Side-chain edits at the interface of a nanobody and a Providencia prophage protein

The starting design was a nanobody (VHH) of 118 residues, modelled against a helical surface of a prophage protein from Providencia. All structures and outcomes described here came from computation, and none reflects a measured affinity.

Target sequence: MKKHEKTTQLRLLDEAKEINEEIQSLMFPILTAVENEAESDTYFMLRAVSRLLKNQFIEFERIEGVMK

Starting nanobody: EVQLVESGGGVVQPGRSLRLSCAASGFTLSDHIMHWVRQAPGKGLEWIGNILKRGITNYNPSLKSLVTISRDDSTNTLYLQMNSLRAEDTAIYYCARFDPRDMTLLYWGKGTLVTVSS

Residues are numbered sequentially along each chain, without an antibody numbering scheme. In CDR1, Ile33 lay against target Glu21, Glu22 and Ser25, and His35 also touched that serine. In CDR2, Asn50 hydrogen-bonded to target Ser25, Leu52 rested on target Glu22, and Lys53 formed a salt bridge with target Glu21.

CDR3 placed Phe98 against target Gln24, Pro100 against target Glu21, Gln24 and Phe57, Arg101 against target Phe57 and Glu61, and Met103 against target Ser50. From the framework, Val37 and Trp108 met target Phe28, while Trp47 met target Pro29. Each variant was made from, and compared with, the best design so far, called the template.

1. Lys53Arg and Phe98Leu were made together. Lys53 had formed the salt bridge with target Glu21, and Phe98 had leaned on target Gln24. The pair was computed to be unfavorable and was dropped. The nanobody could not be placed on the target with confidence, so there were no new contacts to interpret, and neither edit could be singled out.

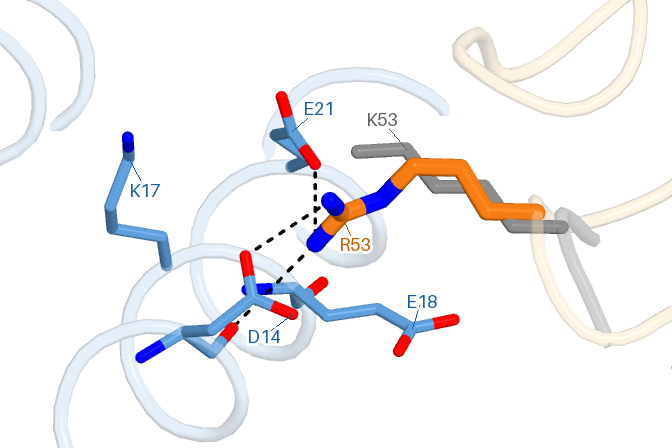
The Lys53Arg edit is shown with the old side chain in gray, the new one in orange, and target Asp14, Lys17, Glu18 and Glu21 in blue. The close-ups each come from a single predicted structure, whose polar contacts are dashed; a bond that most other predictions lack is treated as absent in the text.

2. Pro100Ile and Met103Gln both altered CDR3. Pro100 had touched target Glu21 and Phe57 and made a backbone hydrogen bond to target Gln24, while Met103 had touched target Ser50. The modelled interface held about level, and the template stayed. Ile100 kept the packing but lost the hydrogen bond. Gln103 hydrogen-bonded to target Gln24 and the backbone of target Ser50, and met target Lys54, while Arg101 lost its contacts. Gains and losses may have cancelled.

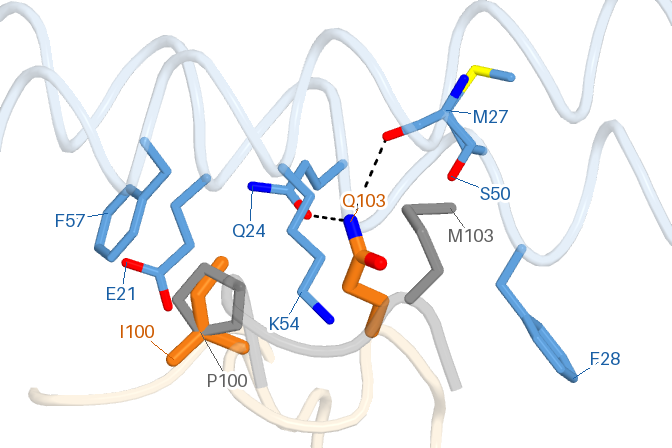
Pro100Ile and Met103Gln are shown with target residues including Glu21, Gln24, Ser50, Lys54 and Phe57.

3. Ile33Val in CDR1 was combined with Arg101Tyr in CDR3. Ile33 had covered target Glu21, Glu22 and Ser25, and Arg101 had lain on target Phe57 while pairing with target Glu61. The modelled interface deteriorated, so neither edit was kept. No reliable placement emerged, which left the cause open.

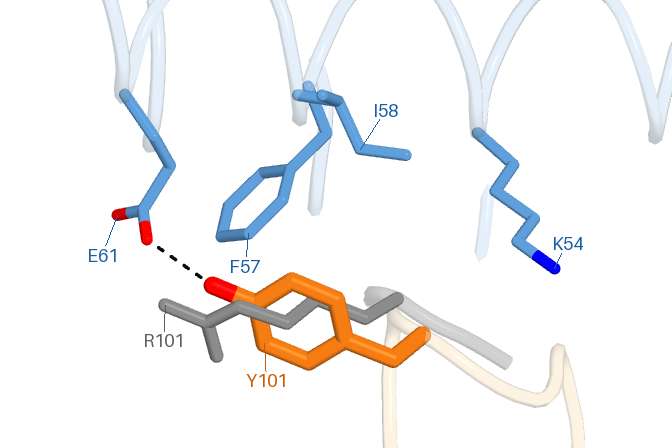
Arg101Tyr is shown beside target Lys54, Phe57, Ile58 and Glu61.

4. Met103Phe put an aromatic ring where the CDR3 methionine had touched target Ser50. The edit was computed to be roughly neutral and was not adopted. Phe103 kept that contact and also reached target Leu31, suggesting that the site had room for a ring but gained little from extra nonpolar surface.

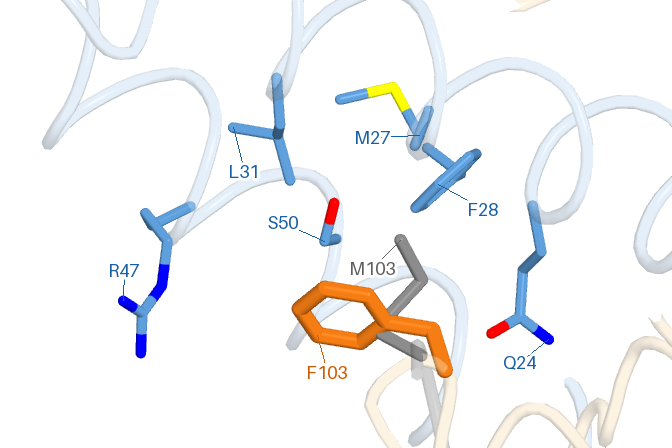
Met103Phe is shown among target Gln24, Met27, Phe28, Leu31, Arg47 and Ser50.

5. Met103Tyr replaced the same methionine, next to target Ser50, with a ring bearing a hydroxyl. The modelled interface fared about the same, and the template stood. Tyr103 touched target Leu31 and Ser50 and hydrogen-bonded to target Arg47. That bond may have done little more than replace bonds to water.

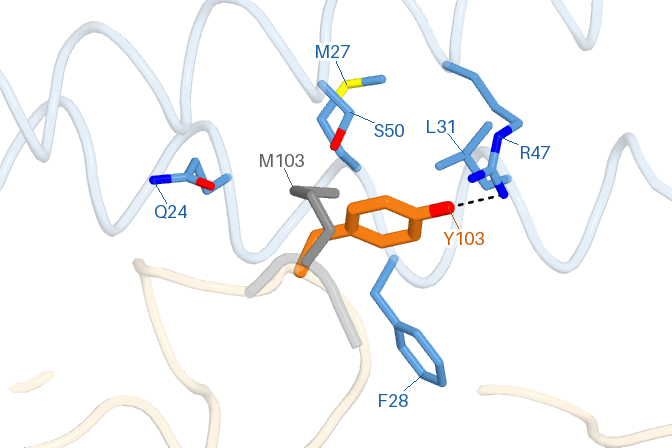
Met103Tyr is shown with target residues including Leu31, Arg47 and Ser50.

6. Arg101Leu removed the charge from a CDR3 residue that had rested on target Phe57 and formed a salt bridge with target Glu61. The computed effect was negligible, and the template kept its arginine. Leu101 still touched target Phe57, so the salt bridge appeared dispensable, at least while that packing survived.

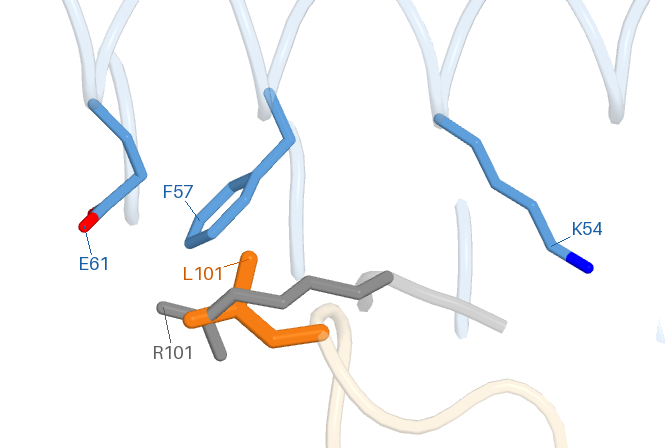
Arg101Leu is shown beside target Lys54, Phe57 and Glu61.

7. Lys53Glu reversed the charge of the CDR2 residue that had paired with target Glu21. This edit was computed to be unfavorable and was discarded. The model gave no trustworthy arrangement of the complex. Repulsion was a plausible cause, since an acid here would face target Glu18, Glu21 and Glu22.

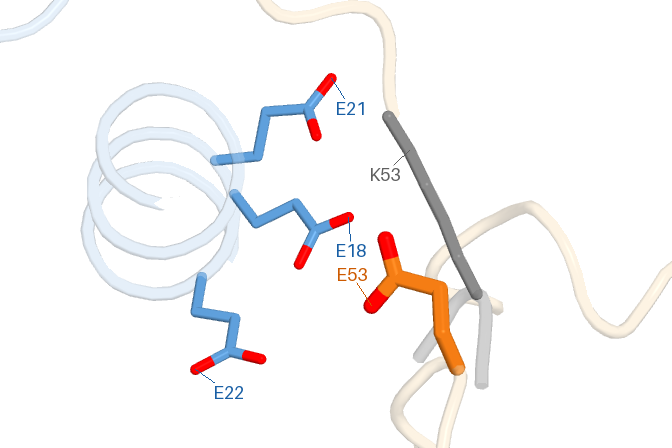
Lys53Glu is shown with target Glu18, Glu21 and Glu22.

8. Asp102Ser changed a CDR3 residue that had only grazed target Lys54. The modelled interface improved, and this variant became the template. Ser102 made equally little contact. Elsewhere, binder Asn58 came to rest on target Leu26, and binder Trp108 left target Phe28. The local contacts did not explain the gain, though shedding a negative charge may have suited a target surface rich in glutamate.

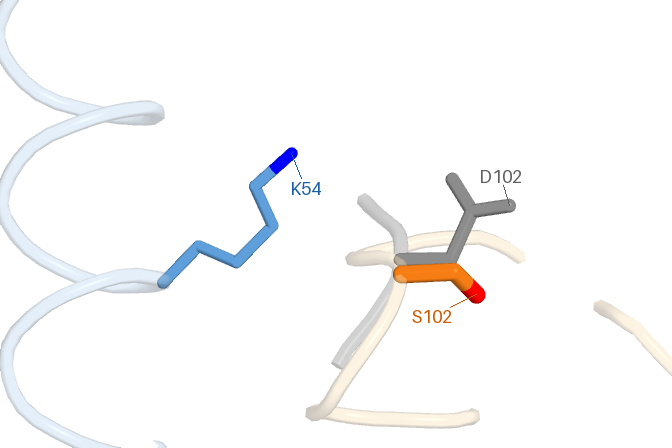
Asp102Ser is shown next to target Lys54.

9. Leu52Phe enlarged a CDR2 side chain that had lain against target Glu22. The edit was computed to be favorable and joined Ser102 in the template. Phe52 retained that contact and extended to target Leu26. The broader ring probably covered nonpolar surface that the binder's leucine had not reached.

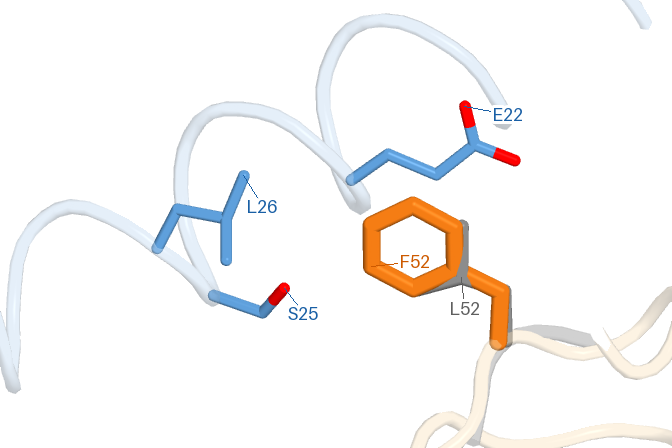
Leu52Phe is shown with target Glu22, Ser25 and Leu26.

10. Phe52Tyr and Lys53Leu changed neighbors in CDR2. Phe52 had spanned target Glu22 and Leu26, while Lys53 had touched target Glu18 and paired with target Glu21. The modelled interface deteriorated sharply, and both edits were dropped. Tyr52 stayed on target Glu22 and hydrogen-bonded to its backbone but left target Leu26, which binder Trp47 now touched. Leu53 kept only the contact with target Glu18, and binder Arg54 lost a salt bridge to target Glu22. Lost charge pairing and altered ring packing could both have contributed.

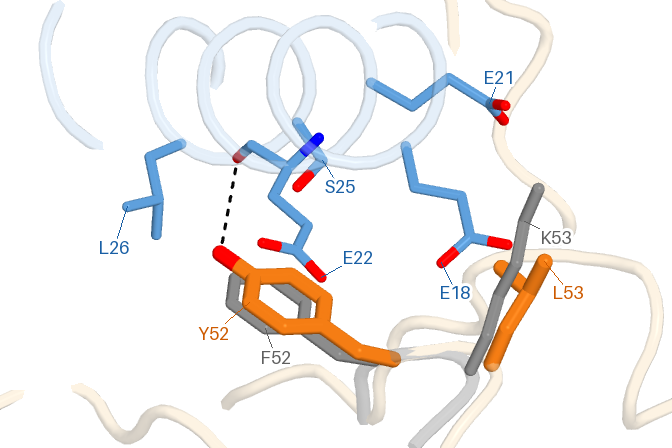
Phe52Tyr and Lys53Leu are shown with target Glu18, Glu21, Glu22, Ser25 and Leu26.

11. Ser102Ala and Met103Asn were made together in CDR3. Ser102 had scarcely reached target Lys54, whereas Met103 in this template lay among target Gln24, Met27, Ser50, Leu53 and Lys54. The combination was computed to be favorable, and both edits were carried forward. Ala102 remained at the margin, while Asn103 hydrogen-bonded to target Gln24 and Ser50 and touched target Lys54. A short amide may have fitted these polar partners well, although its effect was not separated from that of the alanine.

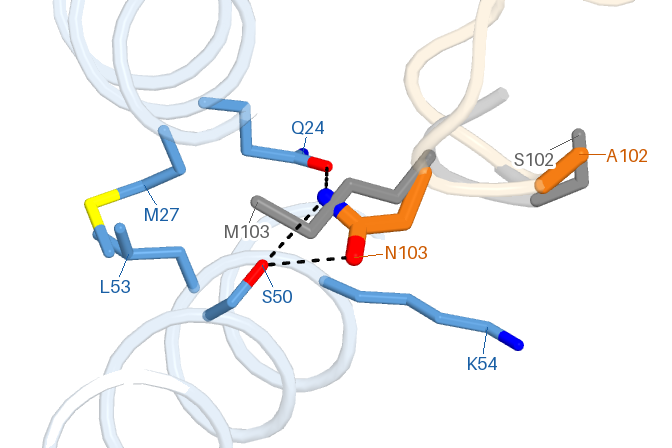
Ser102Ala and Met103Asn are shown among target Gln24, Met27, Ser50, Leu53 and Lys54.

12. Leu105Ala shortened a CDR3 side chain that had rested on target Phe28. The modelled interface deteriorated, and leucine was retained. Ala105 made no consistent contact with the target, probably because a methyl group was too short to cover the aromatic ring.

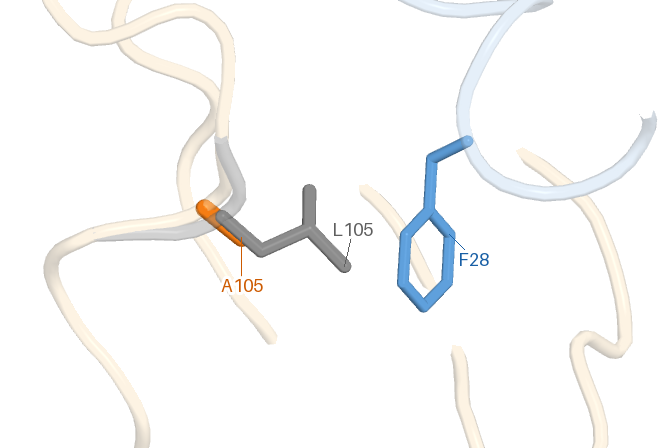
Leu105Ala is shown beside target Phe28.

13. Arg54Lys exchanged one basic residue for another in CDR2, where the arginine had formed salt bridges with target Glu18 and Glu22. The exchange was computed to make little difference, so the template was unchanged. The new lysine paired only with target Glu18. A positive charge near this acidic patch seemed to matter more than its exact pairing.

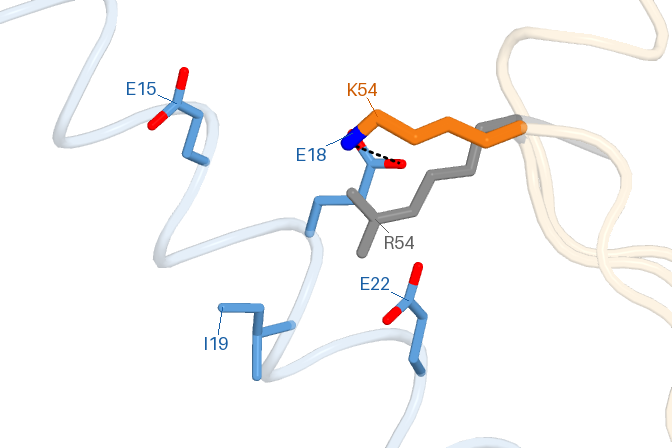
Arg54Lys is shown with target Glu15, Glu18, Ile19 and Glu22.

14. Ile33Tyr and Ala102Trp brought large rings into CDR1 and CDR3. Ile33 had touched target Glu21, Glu22 and Ser25, and Ala102 had just brushed target Lys54. Together the edits were computed to be unfavorable, and neither was kept. Both rings had the same partners as their predecessors. Binder His35 gained a hydrogen bond to target Ser25, but Trp47 lost contact with target Phe28, as did Lys53 with target Glu18. Bulk at either position may have shifted the nanobody.

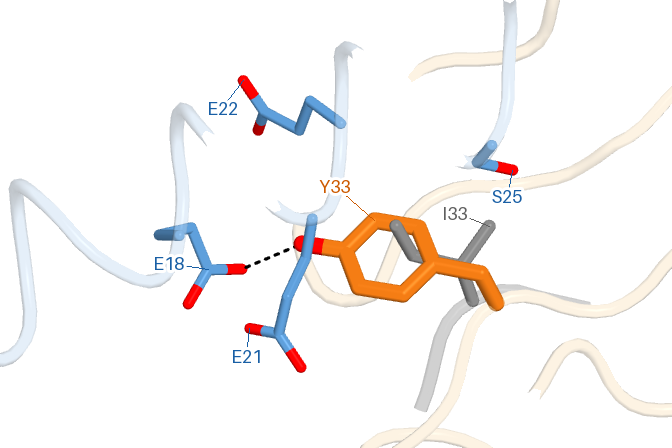
Ile33Tyr is shown with target Glu18, Glu21, Glu22 and Ser25.

15. Ile33Glu placed an acid at the CDR1 position that had lain on target Glu21, Glu22 and Ser25. The modelled interface deteriorated, and isoleucine stayed. Glu33 lost the serine contact and sat with its negative charge close to both target glutamates, making repulsion the likely reason.

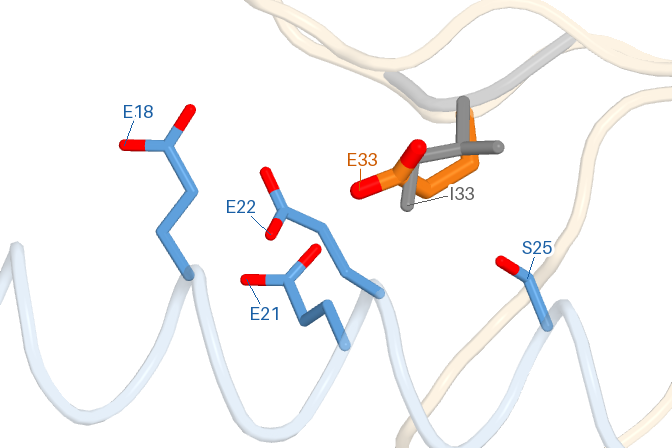
Ile33Glu is shown beside target Glu18, Glu21, Glu22 and Ser25.

16. Phe98Gln substituted an amide for the CDR3 ring that had covered target Gln24 and Ser25. The edit was computed to be unfavorable and was set aside. Gln98 hydrogen-bonded to the backbone of target Glu21 and touched target Ser25 and Phe28. Elsewhere in the binder, His35 replaced Trp47 against target Phe28, Phe52 left target Leu26, and Asn103 lost its bond to target Gln24. The ring may therefore have helped to position the residues around it.

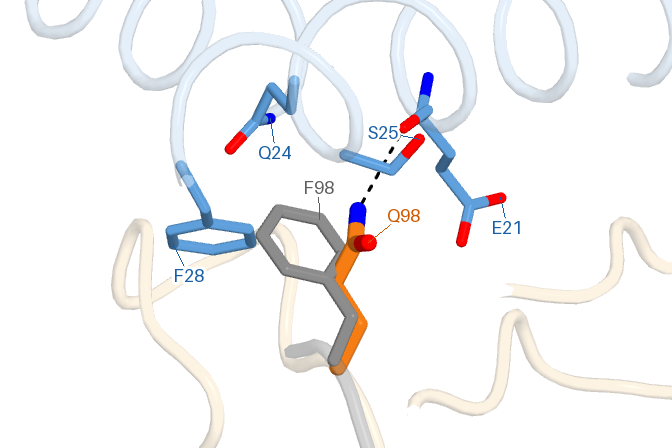
Phe98Gln is shown with target Glu21, Gln24, Ser25 and Phe28.

17. Asn103Val put a branched nonpolar residue in CDR3 where asparagine had hydrogen-bonded to target Gln24 and Ser50 and touched target Lys54. The modelled interface deteriorated, so the template kept Asn103. Valine hardly reached target Lys54. Although binder Phe98 gained contact with target Glu21, Pro100 lost its bond to target Gln24 and Leu105 left target Phe28. Valine apparently offered neither the hydrogen bonds of an amide nor the reach of the larger residues tried here.

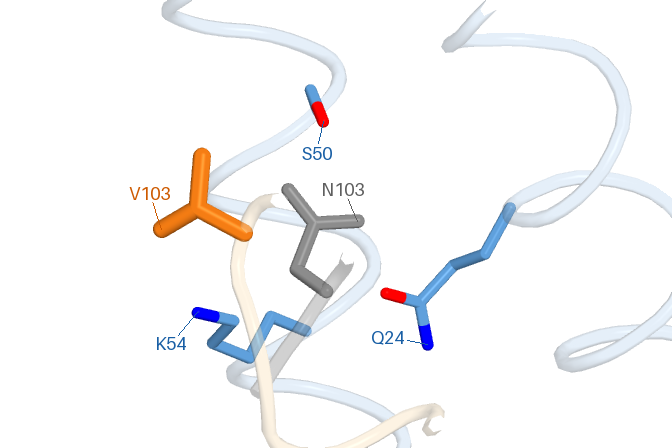
Asn103Val is shown with target Gln24, Ser50 and Lys54.

18. Pro100Arg replaced the CDR3 proline that had touched target Glu21 and Phe57 and bonded through its backbone to target Gln24. The edit was computed to be unfavorable and was not retained. Arg100 kept the packing and formed a salt bridge with target Glu21, but the backbone bond disappeared, as did the bond from binder Asn50 to target Ser25. Binder Trp47 traded target Phe28 for target Leu26, Phe98 reached target Glu21, and Lys53 replaced Arg54 in pairing with target Glu18. This rearrangement seemingly cost more than the new salt bridge supplied.

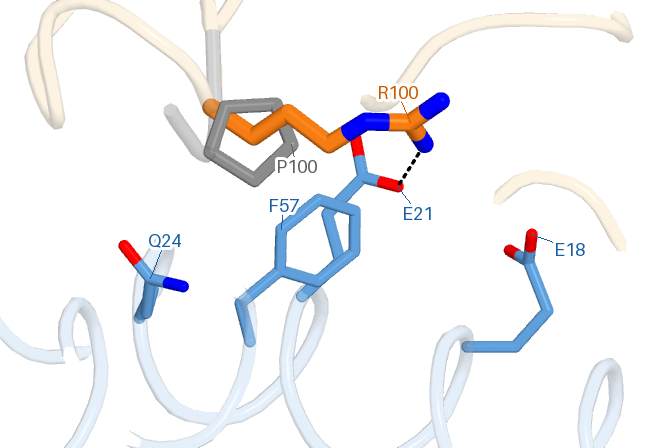
Pro100Arg is shown with target Glu18, Glu21, Gln24 and Phe57.

The best design overall was variant 11, which differed from the start by Leu52Phe, Asp102Ala and Met103Asn. Its interface was modelled with confidence and was computed to be far more favorable than the starting one.

Final nanobody: EVQLVESGGGVVQPGRSLRLSCAASGFTLSDHIMHWVRQAPGKGLEWIGNIFKRGITNYNPSLKSLVTISRDDSTNTLYLQMNSLRAEDTAIYYCARFDPRANTLLYWGKGTLVTVSS

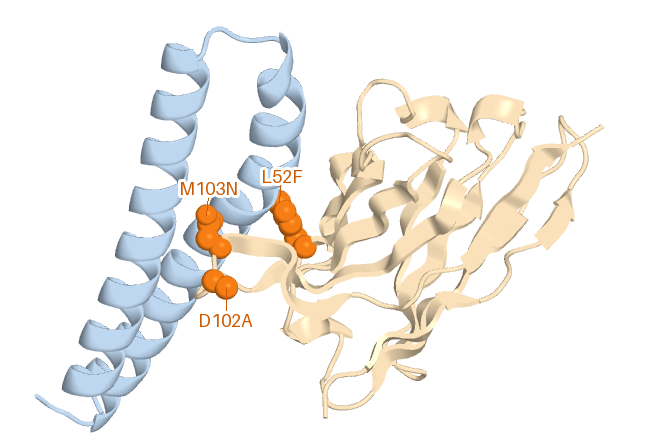
The whole final complex is shown with the target in pale blue, the nanobody in pale orange, and the side chains that differ from the start as orange spheres.

Against the acidic patch of target Glu18, Glu21 and Glu22, the predictions favored positive charge in CDR2, with lysine at binder position 53 and either arginine or lysine at 54. Along the same helix they favored nonpolar packing: Ile33 and Phe98 around target Ser25, Phe52 reaching target Leu26, and Leu105 on target Phe28, where framework Trp47 also sat. In the rest of CDR3, the preferred combination was proline at 100, a residue able to lie on target Phe57 at 101, a small uncharged residue at 102, and asparagine at 103 to bond with target Gln24 and Ser50.

The predictions argued against acids at binder positions 33 and 53, glutamine at 98, arginine at 100, valine at 103 and a shortened side chain at 105. They also disfavored large rings introduced together at 33 and 102 and, most strongly, Tyr52 combined with Leu53. An added hydrogen bond or salt bridge did not by itself make a design more favorable, particularly when the surrounding contacts were disturbed.